# Shaping a nanobody against Asp3

The target is the accessory Sec system protein Asp3 from Streptococcus.

Target sequence: MKIQKHKEIYWGELRGASISKTRKDFTYLYGSTIIFHSPDQVYFENKLIASGQTIHEWSSSWNYQGDRQVPSLPLLKRGRSYSLTRDMTSYPSESVFLKLIFFDRYNREVSNHVERSDKMTFTYPEEAYSYKVQLLSAGVESFEFHCLRIEEILEESNG

Starting nanobody, numbered sequentially along its chain: QVQLVESGGGLAKPGGSLRLSCVATGTIYRIYIMGWYRQAPGKDRELVAEIKDDGSTRYADSVKGRFTISRDDAKNAVYLQMSDLKSEDTAVYYCNILYEPPSSSPGKIADYWGQGTRVTVSS

A model of the two together, with the target as the first chain:
């Protein structure tokens, strides 16, 4: 198996409380404590967050009203296989799950995948034009987040 | 409303076998992950096994090779075949599902836990 380039994807920035309107769409802020020790070390705590609640979201396309620099996810090739790994530690353990969502050119959902462990593999669908990655609560109280990694998985040429 | 009905627990001798069953009923559009967790007295709840809707599985190292998880999507059921039971397998076993209800809110996911079934392994 041959792995090519990957990108480390960080939480992203919260630029202070006064700029929070668009940031609410990416991070669940109600009752949350969020501490940015560094771009690759983010502490999140919310002992009241409901199971199933989206905590944070990354997108491969523009989700803003056209005035901000996004996307935070890399471009992927249709029909190719990838691994998605997260570098984070939650309390309780495994209390945050990943959701990977693919969208067609009309921004309609075409498929999704859910993963409770730190690693998933997937094939980028032929009809997909964009994708999102979400962190969701499965009863989490707190976690420390470092990054996501997306790496292409190349098949060996065995004929 | 979702309901989980667990069965199959009980008393076993070392080296014996038990089969746990869990059936999910209610308003369910899709079940992504079904699994078994366990909690022994004085310990934290831990994963035993899980199985995703694509059939892929994950097992705790302590049960790998002895336990087998399977699911029947027609019945919304998950099973845990436990073989070569050991005293350290004594615990309350909980069924868990990660599911999507039929939705006016597409993409909503819920995490639901069973009440648990006791497994005791003693000589």

Every complex described here is a computed model, and every binding outcome is a prediction rather than a measurement.

## Contacts across the three CDR loops

Q: What follows from changing the binder with K52→H in CDR2 and N96→W and D111→Y in CDR3?

A: Predicted affinity falls sharply. Originally, K52 forms a salt bridge with target E115, N96 hydrogen-bonds to target R116, and D111 rests against target A138. Rings may fit these polar positions badly, but the variant cannot be placed reliably, so its contacts are unknown.

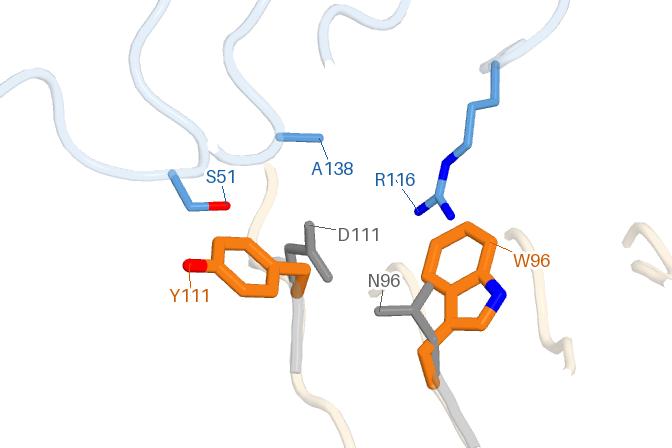
D111→Y and N96→W overlaid on the earlier pose near target S51, R116 and A138, with old side chains gray, new ones orange and target residues blue. Each close-up shows one of several predicted models, with close polar atoms joined by dashes; the discussion ignores those that don't recur across predictions.

Q: How do Y32→L and I33→R in CDR1 fare with I109→Y in CDR3?

A: This variant scores far below the start. The original residues cover target V114 and F97, and Y32 hydrogen-bonds to target N112. Disrupting that largely nonpolar patch is a plausible cause, though no dependable complex emerges.

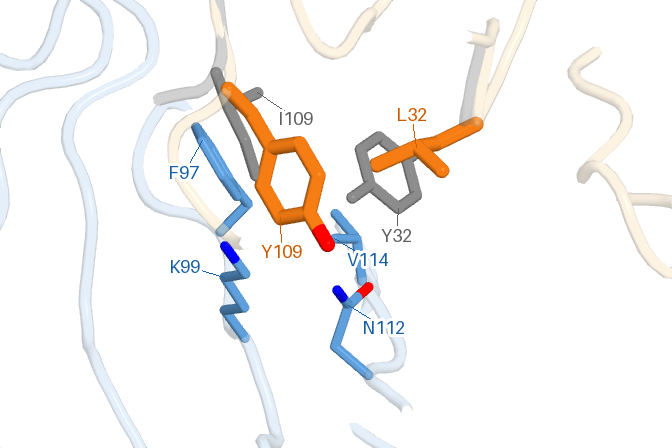
I109→Y and Y32→L overlaid on the earlier pose beside target F97, K99, N112 and V114.

Q: What about I33→V, R58→K and L98→Y, one change in each loop?

A: They are predicted to diminish binding greatly. In the starting binder, I33 touches target V114, R58 pairs with target E94, and L98 meets target F97. Lysine preserves the charge, but the binding geometry becomes uncertain and no single change can be blamed.

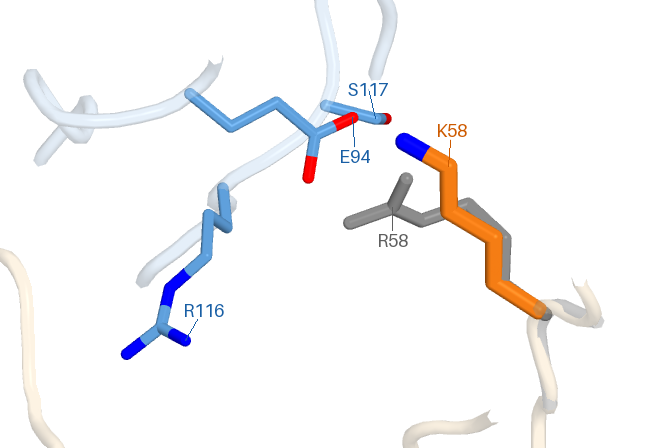
R58→K superimposed on the earlier pose with target E94, R116 and S117.

Q: What happens with I33→Q, I109→F and D111→S?

A: The result is a much poorer predicted binder, with no convincing placement. The two isoleucines had supplied branched hydrocarbon against target V114 and F97, which a polar amide and a rigid ring may not reproduce.

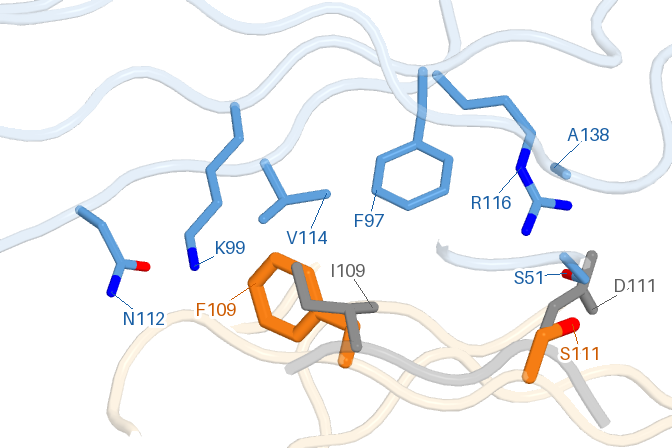
I109→F and D111→S on the earlier pose, with target residues including F97, K99, V114 and A138.

Q: How does E50→Q in CDR2 combine with G107→M and D111→I in CDR3?

A: The combination is computed to be strongly unfavorable. It removes a negative charge near target E115, but also replaces the flexible glycine whose backbone bonds to target K99 and the acid beside target A138. Without a trustworthy complex, the cause stays open.

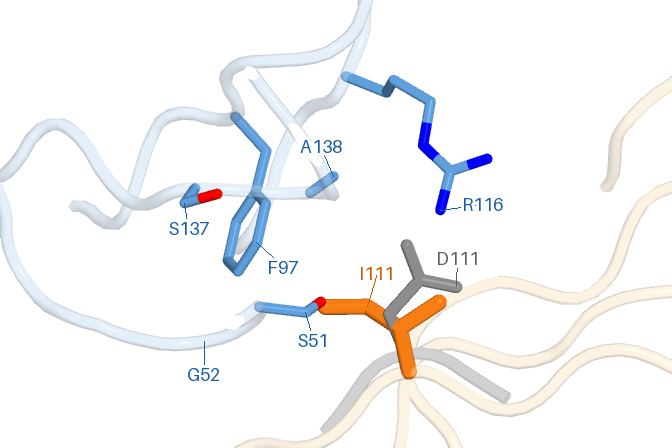
D111→I on the earlier pose near target S51, F97, R116 and A138.

## CDR1 and CDR3 around target V114 and F97

Q: What does Y32→H do alone?

A: Predicted affinity rises. Histidine stays against target V114 but gives up tyrosine's hydrogen bond to target N112, and binder G107 loses its bond to target K99. These losses do not explain the gain. The variant becomes the parent sequence, on which further changes are made.

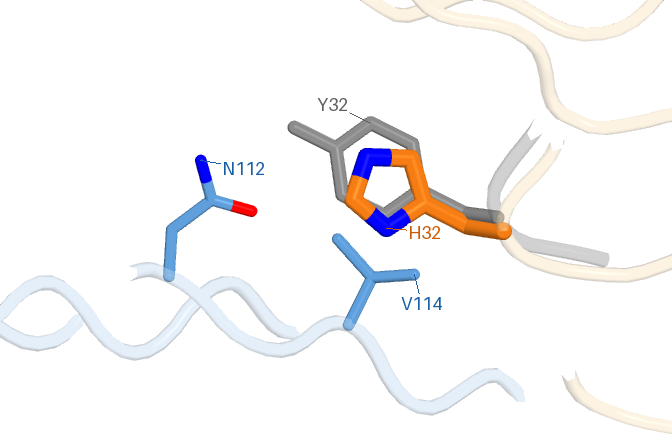
Y32→H beside target N112 and V114.

Q: Where do Y99→F, K108→D and I109→L, all in CDR3, leave the binder?

A: It scores below the parent sequence. Position 99 makes no lasting contact either way. D108 gains hydrogen bonds to target G52 and T54, and L109 lies against target F97, V114 and L136. However, binder D111 loses target S51 and A138, which may offset the additions.

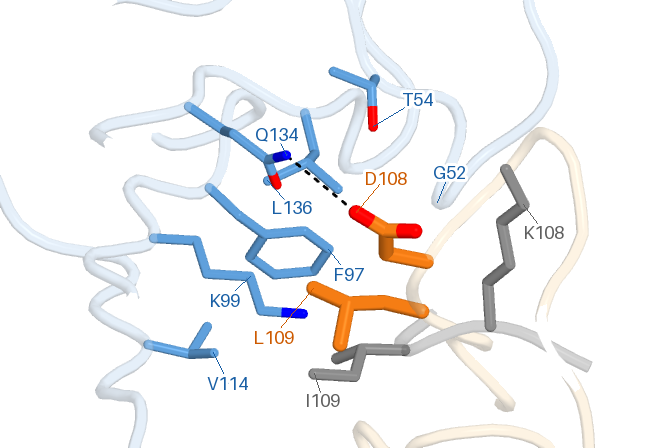
I109→L and K108→D among target G52, T54, F97, V114 and L136.

Q: And if K108→D comes with Y29→S and L98→V?

A: This set is predicted to boost binding and is carried forward. Position 29 has no stable contact before or after, the smaller V98 still reaches target F97, and residue 108 shifts from grazing target G52 to grazing K99. Binder I33, E100 and G107 gain contacts with target E115, N112 and K99, respectively. The loops may settle better, though no change earns individual credit.

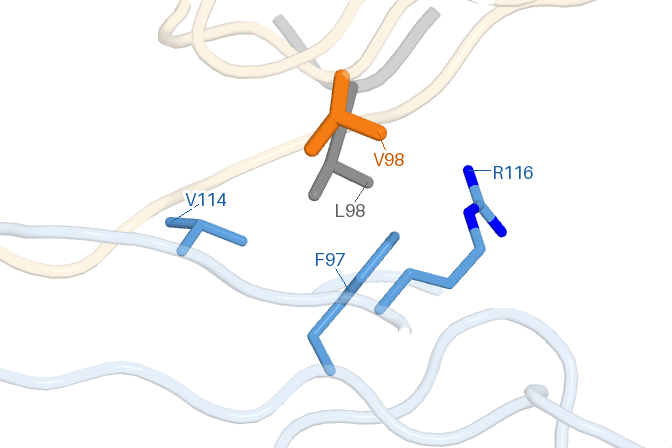
L98→V with target F97, V114 and R116.

Q: What is the effect of I109→L by itself?

A: Predicted affinity is essentially unchanged, and I109 stays. Both isomers contact target F97, V114 and L136, suggesting that either aliphatic shape suits this patch. Target K99 gains contacts with binder L109 and E100 while losing its bond to binder G107.

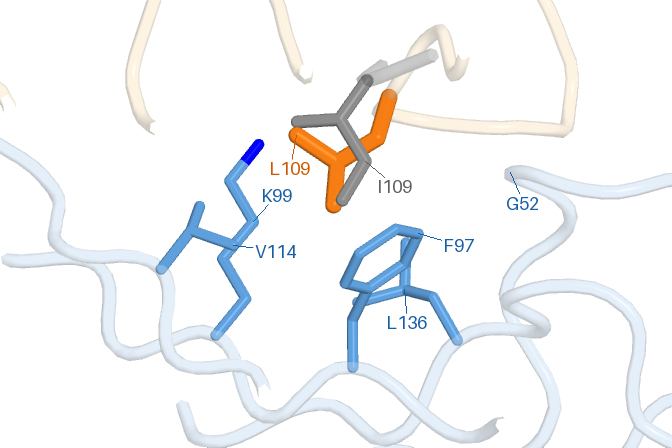
I109→L amid target G52, F97, K99, V114 and L136.

Q: How does D111→L compare with the parent sequence?

A: It is a poorer predicted binder. Leucine keeps contact with target F97 and adds A138, but cannot make aspartate's hydrogen bond to target S51. Binder I33 also parts from target E115. Extra nonpolar contact seems not to compensate for the missing acid.

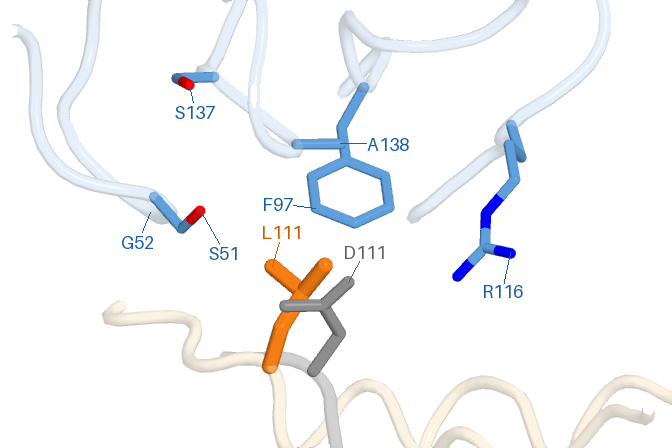
D111→L near target S51, F97, R116 and A138.

Q: What comes of H32→Y, G107→E and D111→E together?

A: They are computed to be favorable, and all enter the parent sequence. The restored Y32 hydrogen-bonds to target N112, as does binder R30. Residue 107 trades its backbone bond to target K99 for contact with G52, whose backbone now bonds to binder D108. The longer E111 gives up target S51 and forms a salt bridge with target R116, which also pairs with binder E50. That charge pairing plausibly helps, but is not tested alone.

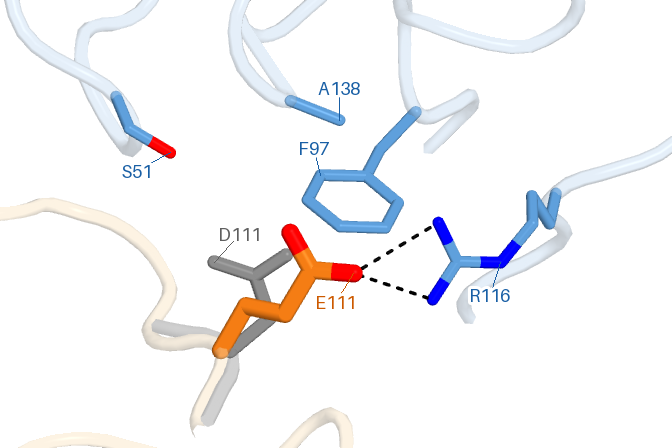
D111→E with target S51, F97, R116 and A138.

## The charged surface around target E94 and R116

Q: What does R58→E in CDR2 do?

A: Predicted affinity falls steeply. Arginine had paired with target E94 and leaned on S117, whereas glutamate loses both and sits near the like-charged target E115. The salt bridge from binder E50 to target R116 also disappears.

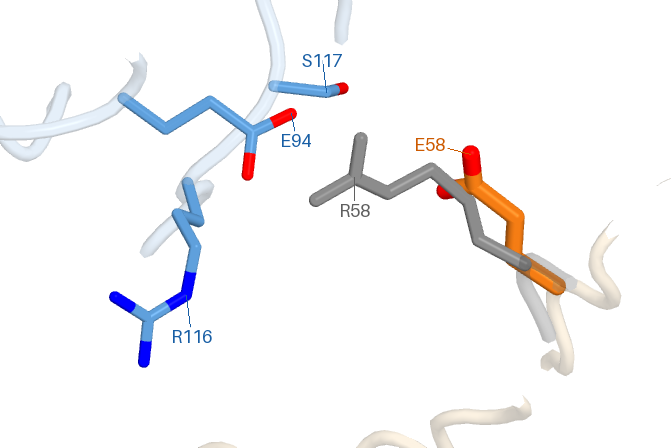
R58→E beside target E94, R116 and S117.

Q: How does CDR3 respond to N96→T, E107→D and E111→F?

A: The variant scores far below the parent sequence and has no reliable docking arrangement. N96 and E111 both engaged target R116, while E107 touched target G52. Replacing two of that arginine's polar partners is a possible explanation.

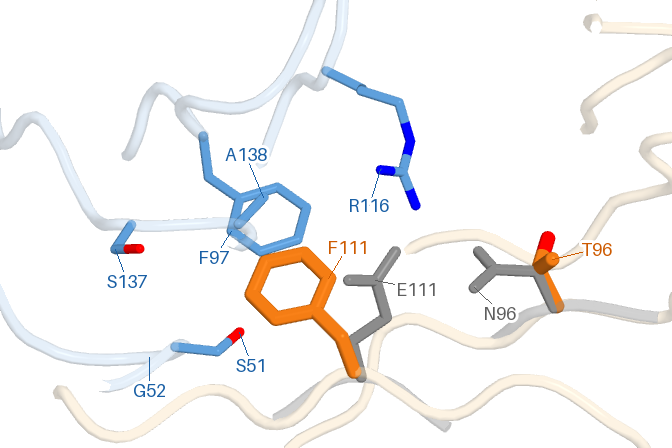
E111→F and N96→T overlaid on the earlier pose near target S51, F97, R116 and A138.

Q: What if the change is R58→S?

A: It is predicted to diminish binding severely. Serine makes no persistent contact, and binder E50 again loses target R116. Since a neutral residue also does badly, losing arginine's reach and positive charge probably matters beyond any repulsion from glutamate.

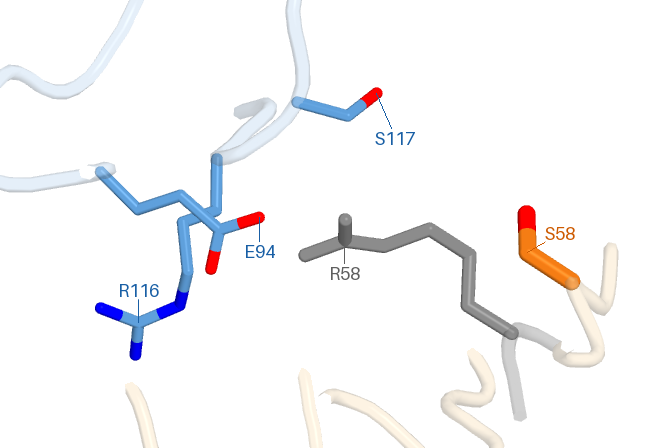
R58→S beside target E94, R116 and S117.

Q: How does R58→Y fare alongside R30→S and I33→V?

A: This is a far poorer predicted binder, and it sits differently on the target. R30 had bonded to target N112, I33 had touched target V114 and E115, and R58 had paired with target E94. None of their replacements holds a contact. Losing R58 could suffice, although the others may contribute.

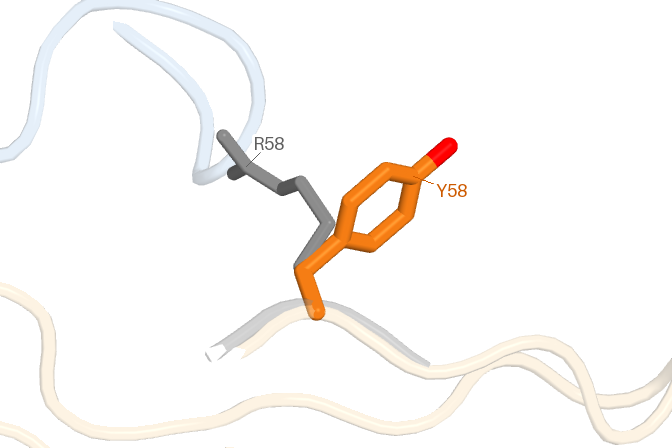
R58→Y, with the earlier binder superimposed on the variant's pose.

## The contacts at target N112, G52 and S51

Q: What results from R30→P, Y32→R and D108→Y?

A: Predicted affinity falls a long way. R32 preserves contacts with target N112 and V114, but proline loses R30's hydrogen bonds to N112. Y108 merely rests against target G52, where D108 had bonded to both G52 and T54, and binder E107 and I109 lose G52 too. Weakened hydrogen bonding in both loops is a likely cause.

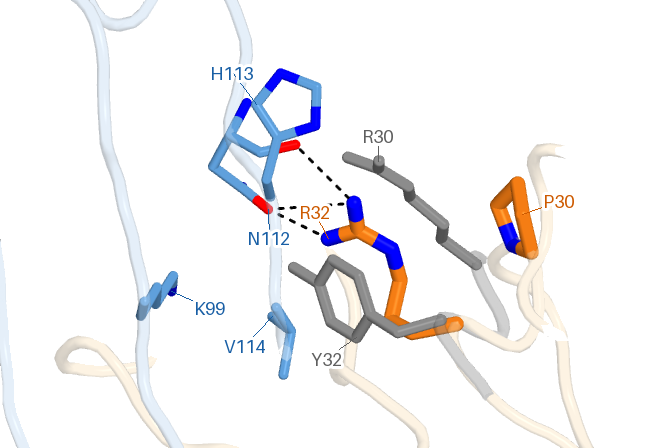
Y32→R and R30→P with target K99, N112, H113 and V114.

Q: What does E111→Y do?

A: It is computed to be unfavorable. Tyrosine retains target F97, adds A138, and hydrogen-bonds to target S51 and the G139 backbone. It forfeits the salt bridge to target R116, and binder E107 leaves target G52. As with leucine here, an acid appears more valuable than added packing.

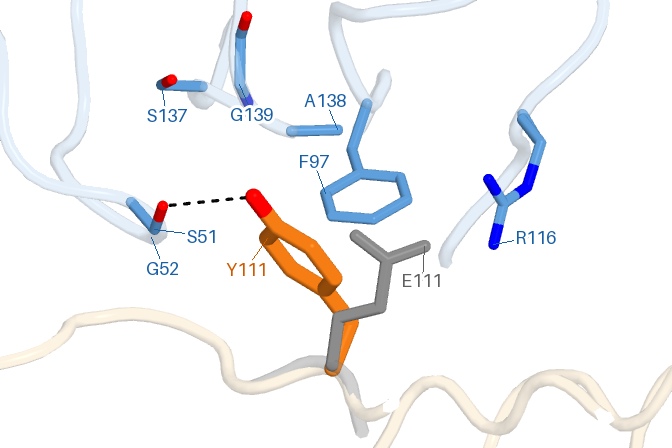
E111→Y among target S51, F97, R116, A138 and G139.

## The whole interface

The best design carries Y29→S, L98→V, G107→E, K108→D and D111→E, with tyrosine restored at position 32. Its predicted affinity is far above that of the start, and its interface is modeled with confidence.

Final sequence: QVQLVESGGGLAKPGGSLRLSCVATGTISRIYIMGWYRQAPGKDRELVAEIKDDGSTRYADSVKGRFTISRDDAKNAVYLQMSDLKSEDTAVYYCNIVYEPPSSSPEDIAEYWGQGTRVTVSS

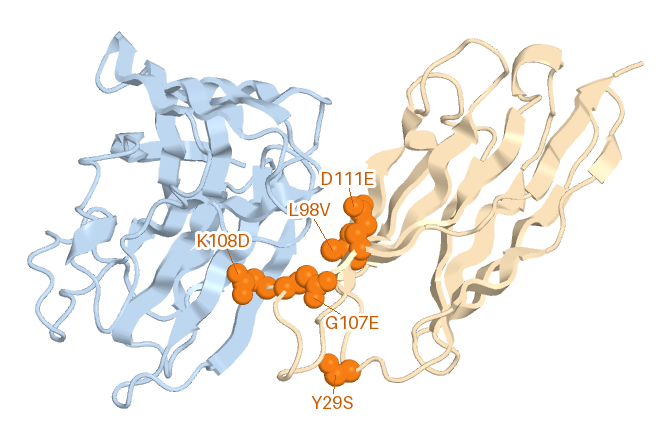
The final complex, with the target pale blue, the binder pale orange and side chains that differ from the start as orange spheres.

The predictions favor a binder that matches the target's charges while covering its nonpolar patch. Single changes give the clearest support for arginine at binder position 58, facing target E94, and an acid at 111, where glutamate reaches target R116. Isoleucine and leucine serve about equally at 109, against target F97, V114 and L136.

Other preferences rest on combined changes and modeled contacts. They include aliphatic residues at 33 and 98 against target V114 and F97, K52 opposite target E115, and the polar Y37, E50 and N96 around target R116. R30 supplies hydrogen bonds to target N112, as D108 does to target G52 and T54, while position 32 accepts tyrosine or histidine.

The predictions argue against replacing R58, exchanging the acid at 111 for a hydrophobic or aromatic side chain, and assuming that more contacts alone make a better binder.